# Side-chain substitutions in a minibinder for an Escherichia coli transcriptional regulator

The target was a DNA-binding transcriptional regulator from Escherichia coli, possibly a single domain of it.

Target sequence: MSRSQNLRHNVINQVIEDMARGNIPSPLPSQSGLAEMYNISRTTVRHILQHLSACGVLTLVGKNYVIARKPEQNDGFDCITAR

Starting binder sequence: SDVATVGLRRDGDRVSMRLRLRRASGVVVERSAENKPIAEIRRILIDFFIENGAPRIARKLAVAMRENFNSMPDYLKPVLRSLIEGLGEQFVNQ

Folding the sequences together gives this model.
């Protein structure tokens, strides 16, 4: 069974928990560092960072992502809205 | 008009779901499910809209899921496929 396929299902939740516990530094490690840390592709890292930036948990300061607020449980949910 | 939001999170073969329905009246109804199989998430979603008498917004949610399908992470696509199918079978007459 592919290691990368299984790990992708859980990774945004793991990142959120690690941030909430203070286990990830701010500014964040490089995308390559995060990919190695979580055993995921750089493309997956980019998606996670873009998601957390879009919801306000991360912000870009210069070249580095920094934690702008403590993440909450709902920050790991992907949402679809209908009107 | 009514507004429905579904939030999804997948952990392995289990899915957590957050549902919110705001009726045109301003009434808000919410439902959460934690770490359930996809089939159970599908049943909970369908039952939520049946219980609230809201088939029209359920149909619109299925449309929104189809429209957003390609932009969602690959690991959520099997979940979305099942939910689209379920909403279609229940609320979209062929």
């Amino acid at each position: 069974m592919s290691r990368s396929q299984n790990l992708r299902h859980n990774v945004i939740n793991q990142v959120i928990e690690d941030m909430a516990r203070g286990n990830i530094p701010s500014p964040l490690p490089s995308q390559s560092g995060l990919a190695e840390m979580y055993n995921i592709s750089r493309t997956t890292v980019r998606h996670i960072l873009q998601h957390l930036s879009a919801c306000g948990v991360l912000t870009l300061v210069g070249k580095n992502y920094v934690i702008a607020r403590k993440p909450e449980q709902n920050d790991g949910f992907d949402c679809i809205t209908a009107r | 008009s009514d507004v429905a939001t579904v939030g999804l999170r997948r952990d392995g073969d289990r899915v957590s779901m957050r549902l919110r329905l705001r009726r045109a009246s301003g009434v808000v109804v919410e439902r959460s499910a934690e770490n359930k199989p996809i089939a159970e998430i599908r049943r909970i979603l369908i039952d939520f809209f049946i219980e609230n008498g809201a088939p029209r917004i359920a149909r619109k949610l299925a449309v929104a899921m189809r429209e957003n399908f390609n932009s969602m992470p690959d690991y959520l696509k099997p979940v979305l496929r099942s939910l689209i199918e379920g909403l279609g079978e229940q609320f979209v007459n062929q």

All structures and effects on binding described here were computed, not measured in experiments.

## 1. L8F+R10Q+K60Y

L8F+R10Q+K60Y left predicted stability about the same as in the starting design. In the binder's first strand, F8 kept the backbone hydrogen bond to target D78, and Q10 packed on target H9, which arginine had only grazed. In the second helix, Y60 still touched target R83 but lost lysine's hydrogen bond to its backbone. These and other exchanges may have cancelled out.

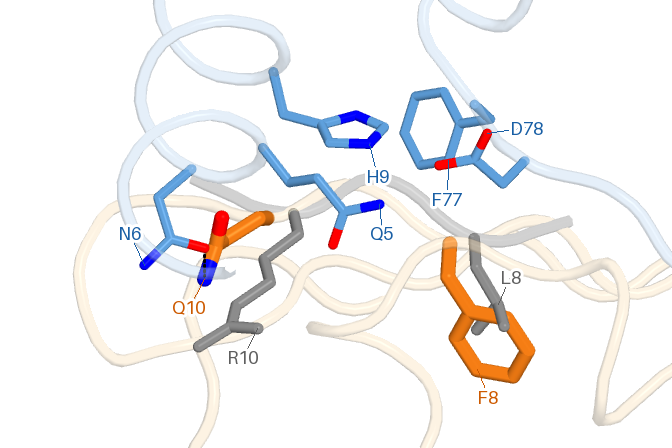
R10Q and L8F near target H9, F77 and D78, with old side chains gray, new ones orange and target residues blue. These views use one predicted model apiece and draw its polar contacts as dashes; only those that persist from model to model count as bonds in the text.

## 2. D11E+Y75P

The predicted effect of D11E+Y75P was neutral. Binder E11, at the end of the first strand, kept the hydrogen bond to target N13 and, being longer, also reached target H9 and N10. In the third helix, proline gave up tyrosine's packing on target R8 and H9. The starting design remained the running best.

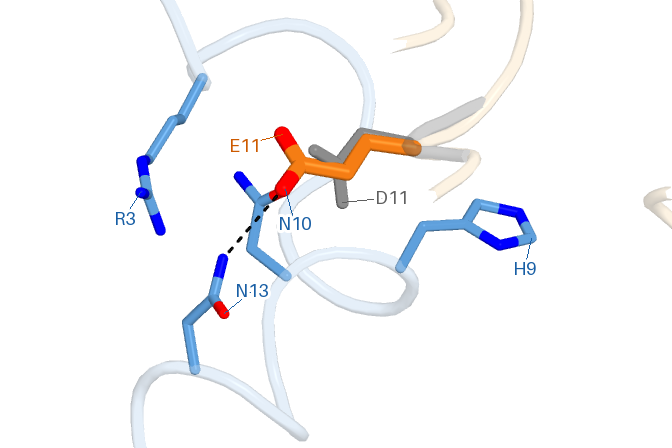
D11E beside target H9, N10 and N13, with the old binder laid onto the new pose.

## 3. D11E+Y75A

D11E+Y75A brought no clear predicted gain or loss. This time binder E11 made no lasting contact, while A75 touched target M1 instead of R8 and H9. The tyrosine had now been removed twice without net cost, suggesting that its ring contributed little.

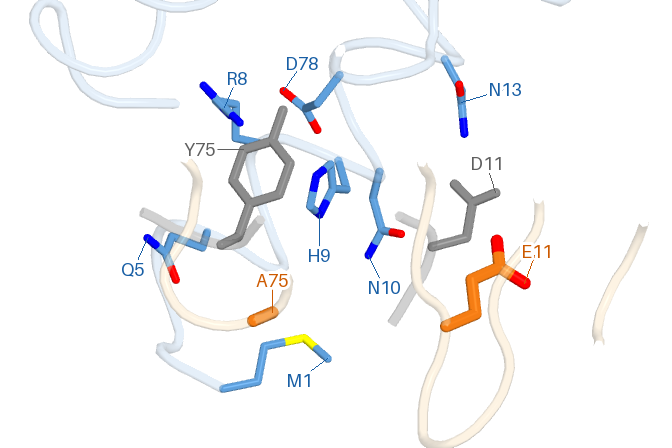
Y75A and D11E with target M1, R8, H9 and N13.

## 4. V6L+R18W

With V6L+R18W, predicted stability hardly moved. Binder L6 preserved the backbone pairing with target I80. In the second strand, W18 packed on target N74 and F77 but lacked arginine's hydrogen bond to N74, perhaps trading a polar contact for nonpolar surface of similar value.

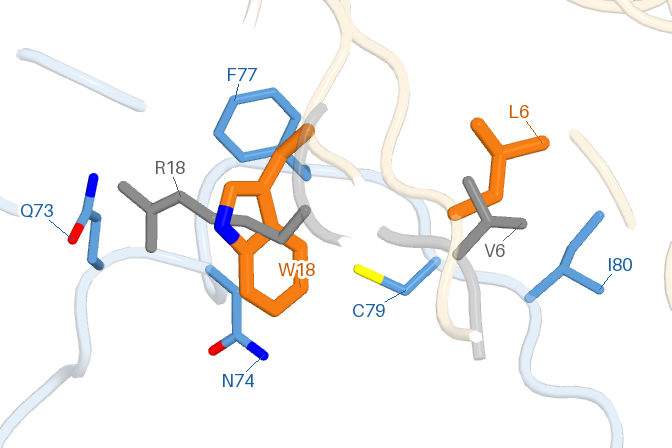
R18W and V6L with target N74, F77 and I80.

## 5. L8F+L61H+Y75L

L8F+L61H+Y75L was also predicted to make little difference, and the starting design stayed. Binder F8 again paired with target D78. In the second helix, H61 retained packing on target A82, reached I80 and hydrogen-bonded to its backbone. Against that, binder M65 left target I80, and L75 had no steady partner.

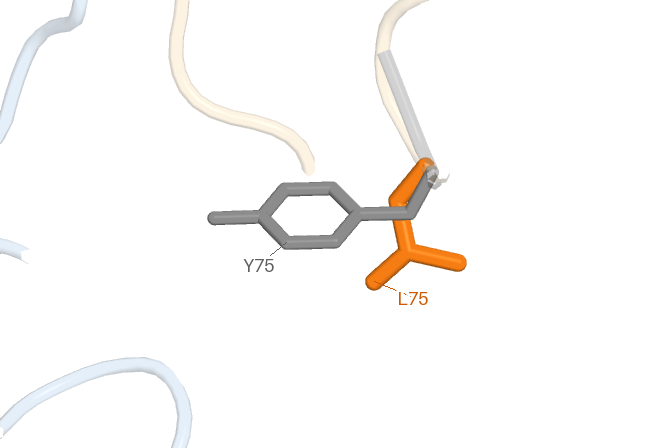
Y75L, with the old binder laid onto the new pose and no target residue close enough to draw.

## 6. R9N+D11E

R9N+D11E was predicted to stabilize the complex and became the running best. Binder R9, in the first strand, had simply packed on target N13, G76 and F77. The shorter asparagine stayed on F77 and formed hydrogen bonds to N13 and the backbone of G76, while binder E11 kept its bond to N13.

An amide can both donate and accept hydrogen bonds, which plausibly suited this polar spot. R9N was the likelier contributor, since earlier D11E variants had been neutral, but it was never tested alone.

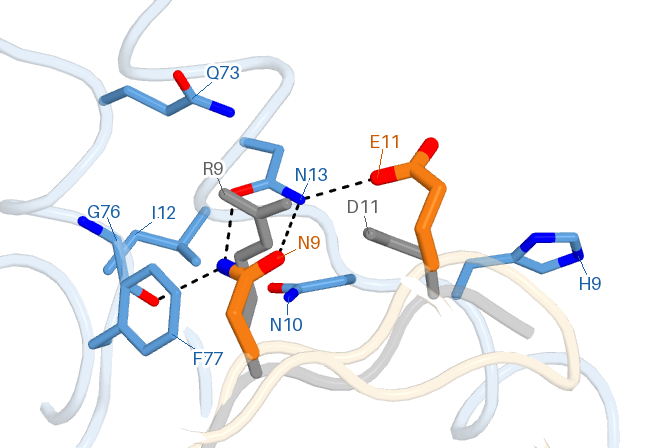
R9N and D11E with target N13, G76 and F77.

## 7. N68K+P73F

N68K+P73F gave a further predicted gain and was carried forward. Binder P73, in the loop after the second helix, had packed only on target H47. Phenylalanine reached across target I12, H47, I48, H51 and D78. Binder K68 lost asparagine's packing on target I80, although binder L80 now met that residue.

Burying an aromatic ring against isoleucines and histidines was the most plausible source of the gain, though the two substitutions were not separated.

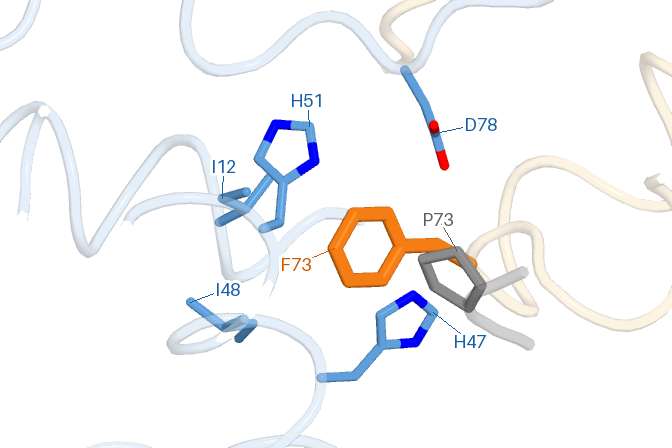
P73F among target I12, H47, I48, H51 and D78.

## 8. D2N+L8V

The predicted effect of D2N+L8V was negative, and the running best was unchanged. Near the binder's N terminus, residue 2 only brushed target A82 and R83 before and after, and V8 kept the backbone bond to target D78. Binder E11 lost its hydrogen bond to target N13, but contacts at the substituted positions did not explain the result.

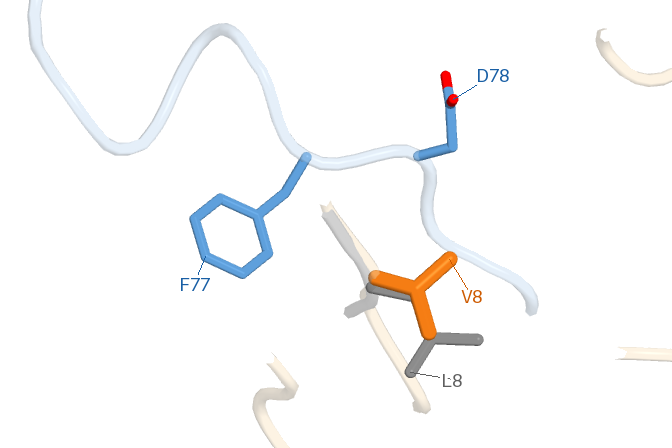
L8V beside target F77 and D78.

## 9. L8V+P55A+Y75A

L8V+P55A+Y75A produced a large predicted gain and became the running best. Binder V8 kept its backbone pairing, and position 55, in the second helix, had no steady target contact either way. Binder A75 still touched target N10 but gave up tyrosine's hydrogen bond to it and its packing on H9.

The new bonds arose elsewhere. In the loop following the binder's first strand, G12 formed a backbone hydrogen bond with target R8, and D13 made a salt bridge to the same arginine. The backbone of binder F73 also bonded to target D78.

Removing the tyrosine may have let the surfaces settle together. Yet Y75A had appeared in a neutral variant and L8V in an unfavorable one, so any benefit from them seemed to depend on context, and P55A could also have contributed.

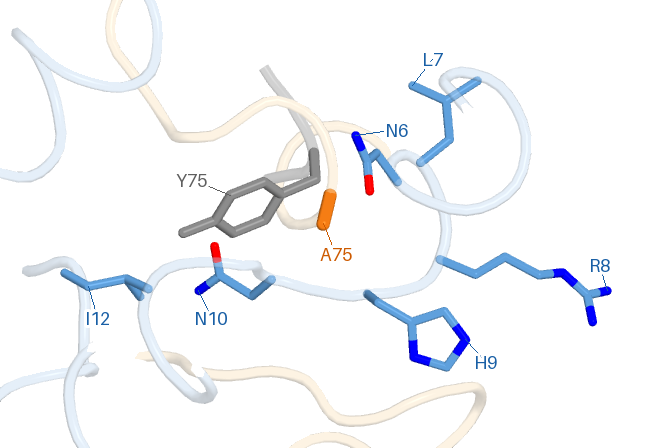
Y75A near target R8, H9 and N10.

## 10. A64W+M65V

A64W+M65V was predicted to destabilize the complex severely, and no reliable pose emerged. In the binder's second helix, A64 had lain at the edge of contact with target I80, T81 and A82, and M65 had packed on I80. Tryptophan may have been too bulky there, or the short, branched valine a poor replacement for methionine within a helix.

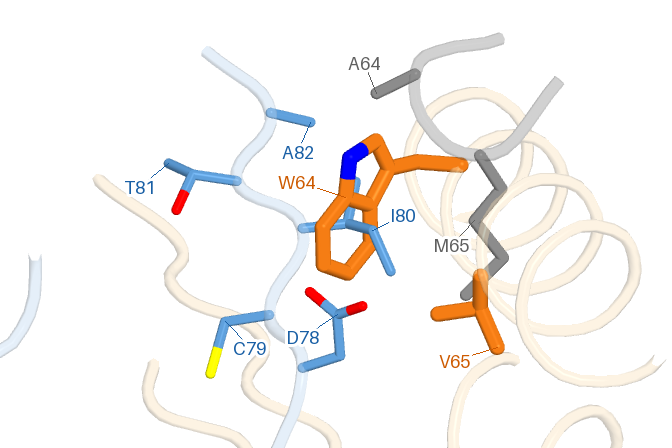
A64W and M65V, laid onto the earlier design's pose, beside target I80, T81 and A82.

## 11. V3A+N9H+F73M

A large predicted loss followed V3A+N9H+F73M, along with a shifted pose. Binder A3 scarcely reached target R83, where valine had packed. The new histidine at binder position 9 touched target H9 and F77 but lacked asparagine's hydrogen bonds to N10, N13 and G76. Binder M73 left the site around target I12 and H47 for R8. With several anchors weakened together, no single cause could be assigned.

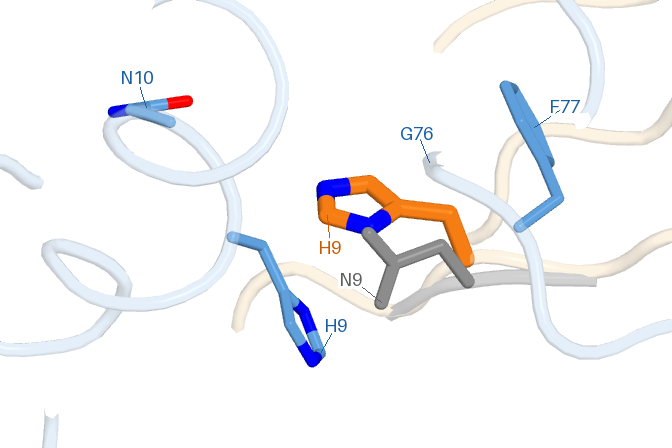
N9H near target H9, N10, G76 and F77, with the old binder laid onto the new pose.

## 12. A4L+K68R

For A4L+K68R, the predicted effect was strongly negative. In the running best, binder A4 paired through its backbone with target A82, and K68 packed on target I80. Larger side chains might have disturbed either contact, but the modelled pose was too uncertain to tell.

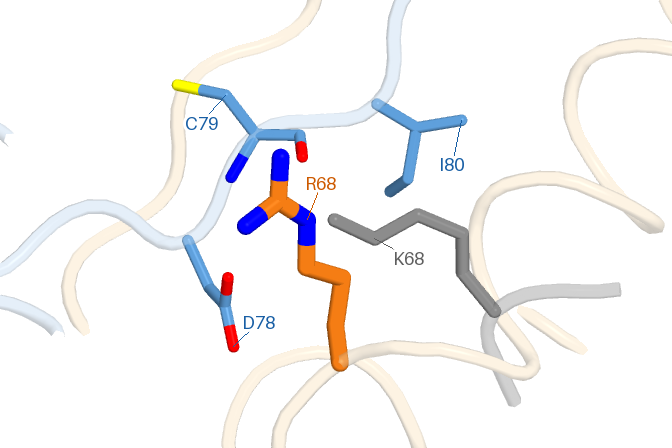
K68R, laid onto the earlier design's pose, beside target D78, C79 and I80.

## 13. A4G+S71T

A4G+S71T also gave a large predicted loss and no dependable pose. Glycine's flexibility could have loosened the binder's strand opposite target A82. Alternatively, threonine's branching could have strained the end of the second helix, where the backbone of binder S71 had bonded to target H47. Variants with larger and smaller residues at position 4 had both suffered, so bulk there could not explain both.

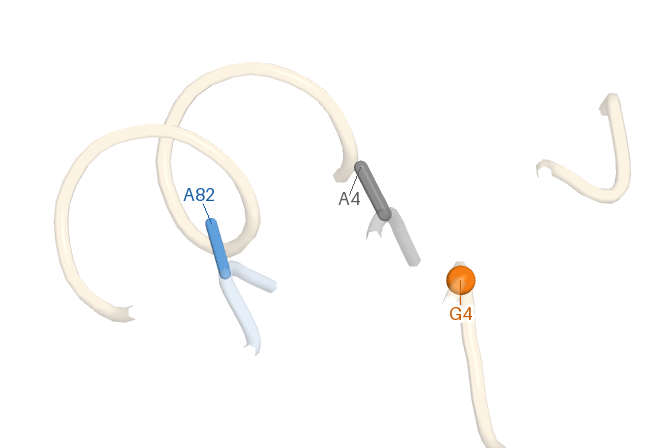
A4G, laid onto the earlier design's pose, beside target A82.

## 14. N9T+D13A

N9T+D13A was predicted to destabilize the complex greatly. Binder T9 kept the hydrogen bonds to target N13 and G76 but lost the one to N10. Binder A13 could not form the salt bridge with target R8, and the backbone bond from binder G12 to R8 disappeared too. Because threonine preserved much of asparagine's role, the release of R8 seemed the likelier cause.

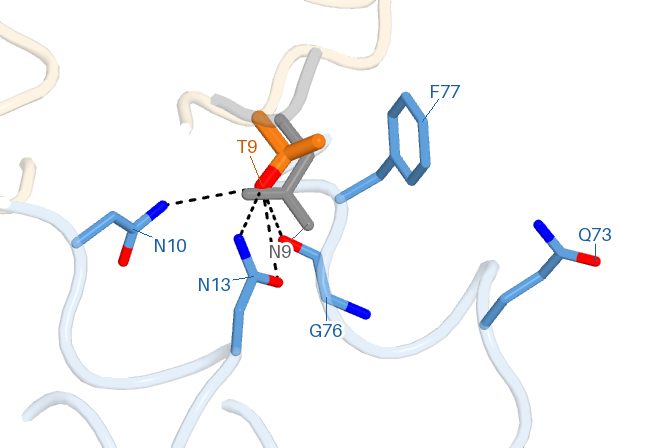
N9T with target N10, N13, G76 and F77.

## 15. N9R+F73P

N9R+F73P, which restored two starting residues, caused a steep predicted loss. Binder R9 bonded to target N13 but no longer to N10 or G76. Binder P73 touched only target D78, vacating the surface phenylalanine had covered, and the bonds from binder G12 and D13 to target R8 were lost. This supported the value of N9 and F73 as a pair without ranking them.

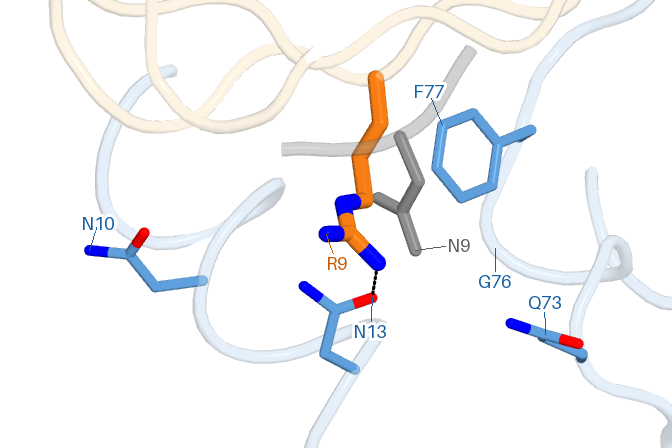
N9R with target N10, N13, G76 and F77.

## 16. A4R+F73L

The predicted effect of A4R+F73L was again strongly negative, with no trustworthy pose. Leucine at binder position 73 was still hydrophobic but may have covered too little of the surface around target I12, I48 and H51. Arginine at binder position 4 might equally have upset the pairing with target A82.

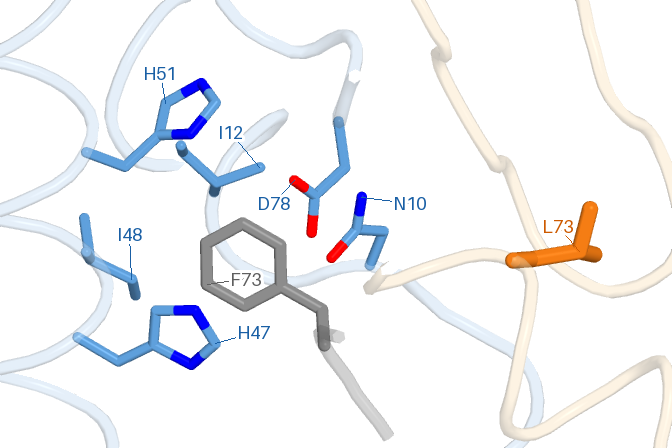
F73L, laid onto the earlier design's pose, among target I12, H47, I48 and H51.

## 17. V8Y+R18T+M72Q

V8Y+R18T+M72Q led to a large predicted loss and moved the binder. Its Y8 kept the backbone bond to target D78 and added packing there, but T18 lost the hydrogen bond to target N74. In the loop, the polar Q72 abandoned methionine's contacts with target D78 and I80, and binder N9 lost its bond to target N13. Since R18W had dropped the N74 bond in a neutral variant, that bond alone was an unlikely explanation.

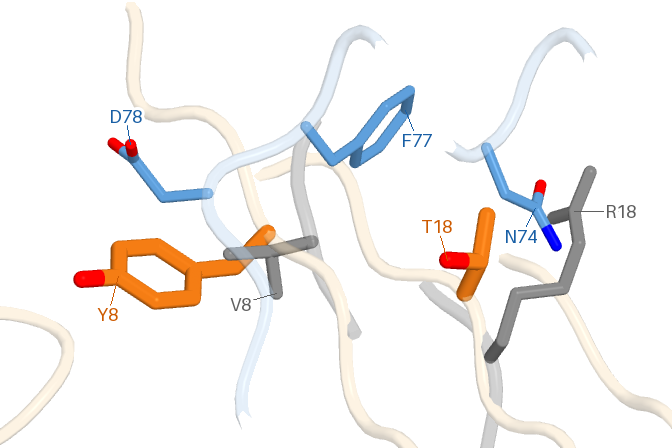
V8Y and R18T with target N74, F77 and D78.

## The best design and what the predictions favored

Variant 9 was the best overall, with a confidently modelled interface and a large predicted gain over the start. It carried L8V+R9N+D11E+P55A+N68K+P73F+Y75A.

Final binder sequence: SDVATVGVNREGDRVSMRLRLRRASGVVVERSAENKPIAEIRRILIDFFIENGAARIARKLAVAMREKFNSMFDALKPVLRSLIEGLGEQFVNQ

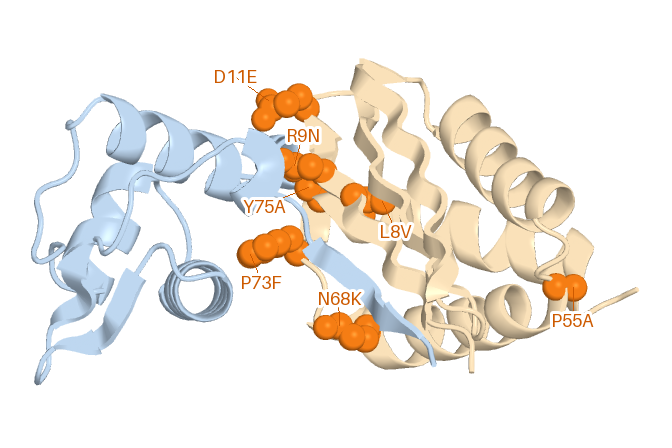
The final complex, with the target pale blue, the binder pale orange and side chains that differ from the start as orange spheres.

The predictions favored a binder strand whose positions 4, 6 and 8 paired through the backbone with target A82, I80 and D78, with alanine at 4 and valine at 6 and 8 in the best design. Alongside it, binder I57, L61, M65, M72 and L80 supplied nonpolar cover for target I80 and A82, while S16 and R18 lay against target F77.

Three further features appeared to carry the interface, although each was inferred from combined substitutions. An aromatic ring at binder position 73 filled the site formed by target I12, H47, I48 and H51. A short amide at binder position 9 hydrogen-bonded to target N10, N13 and G76. An acidic residue at binder position 13, next to G12, held target R8, an arrangement that appeared with a small residue at position 75.

The predictions argued against replacing binder A4, N9 or F73, or removing the charge at position 13. They also gave reason to avoid bulk at binder position 64 together with a shorter side chain at 65, and to be wary of a polar residue at 72.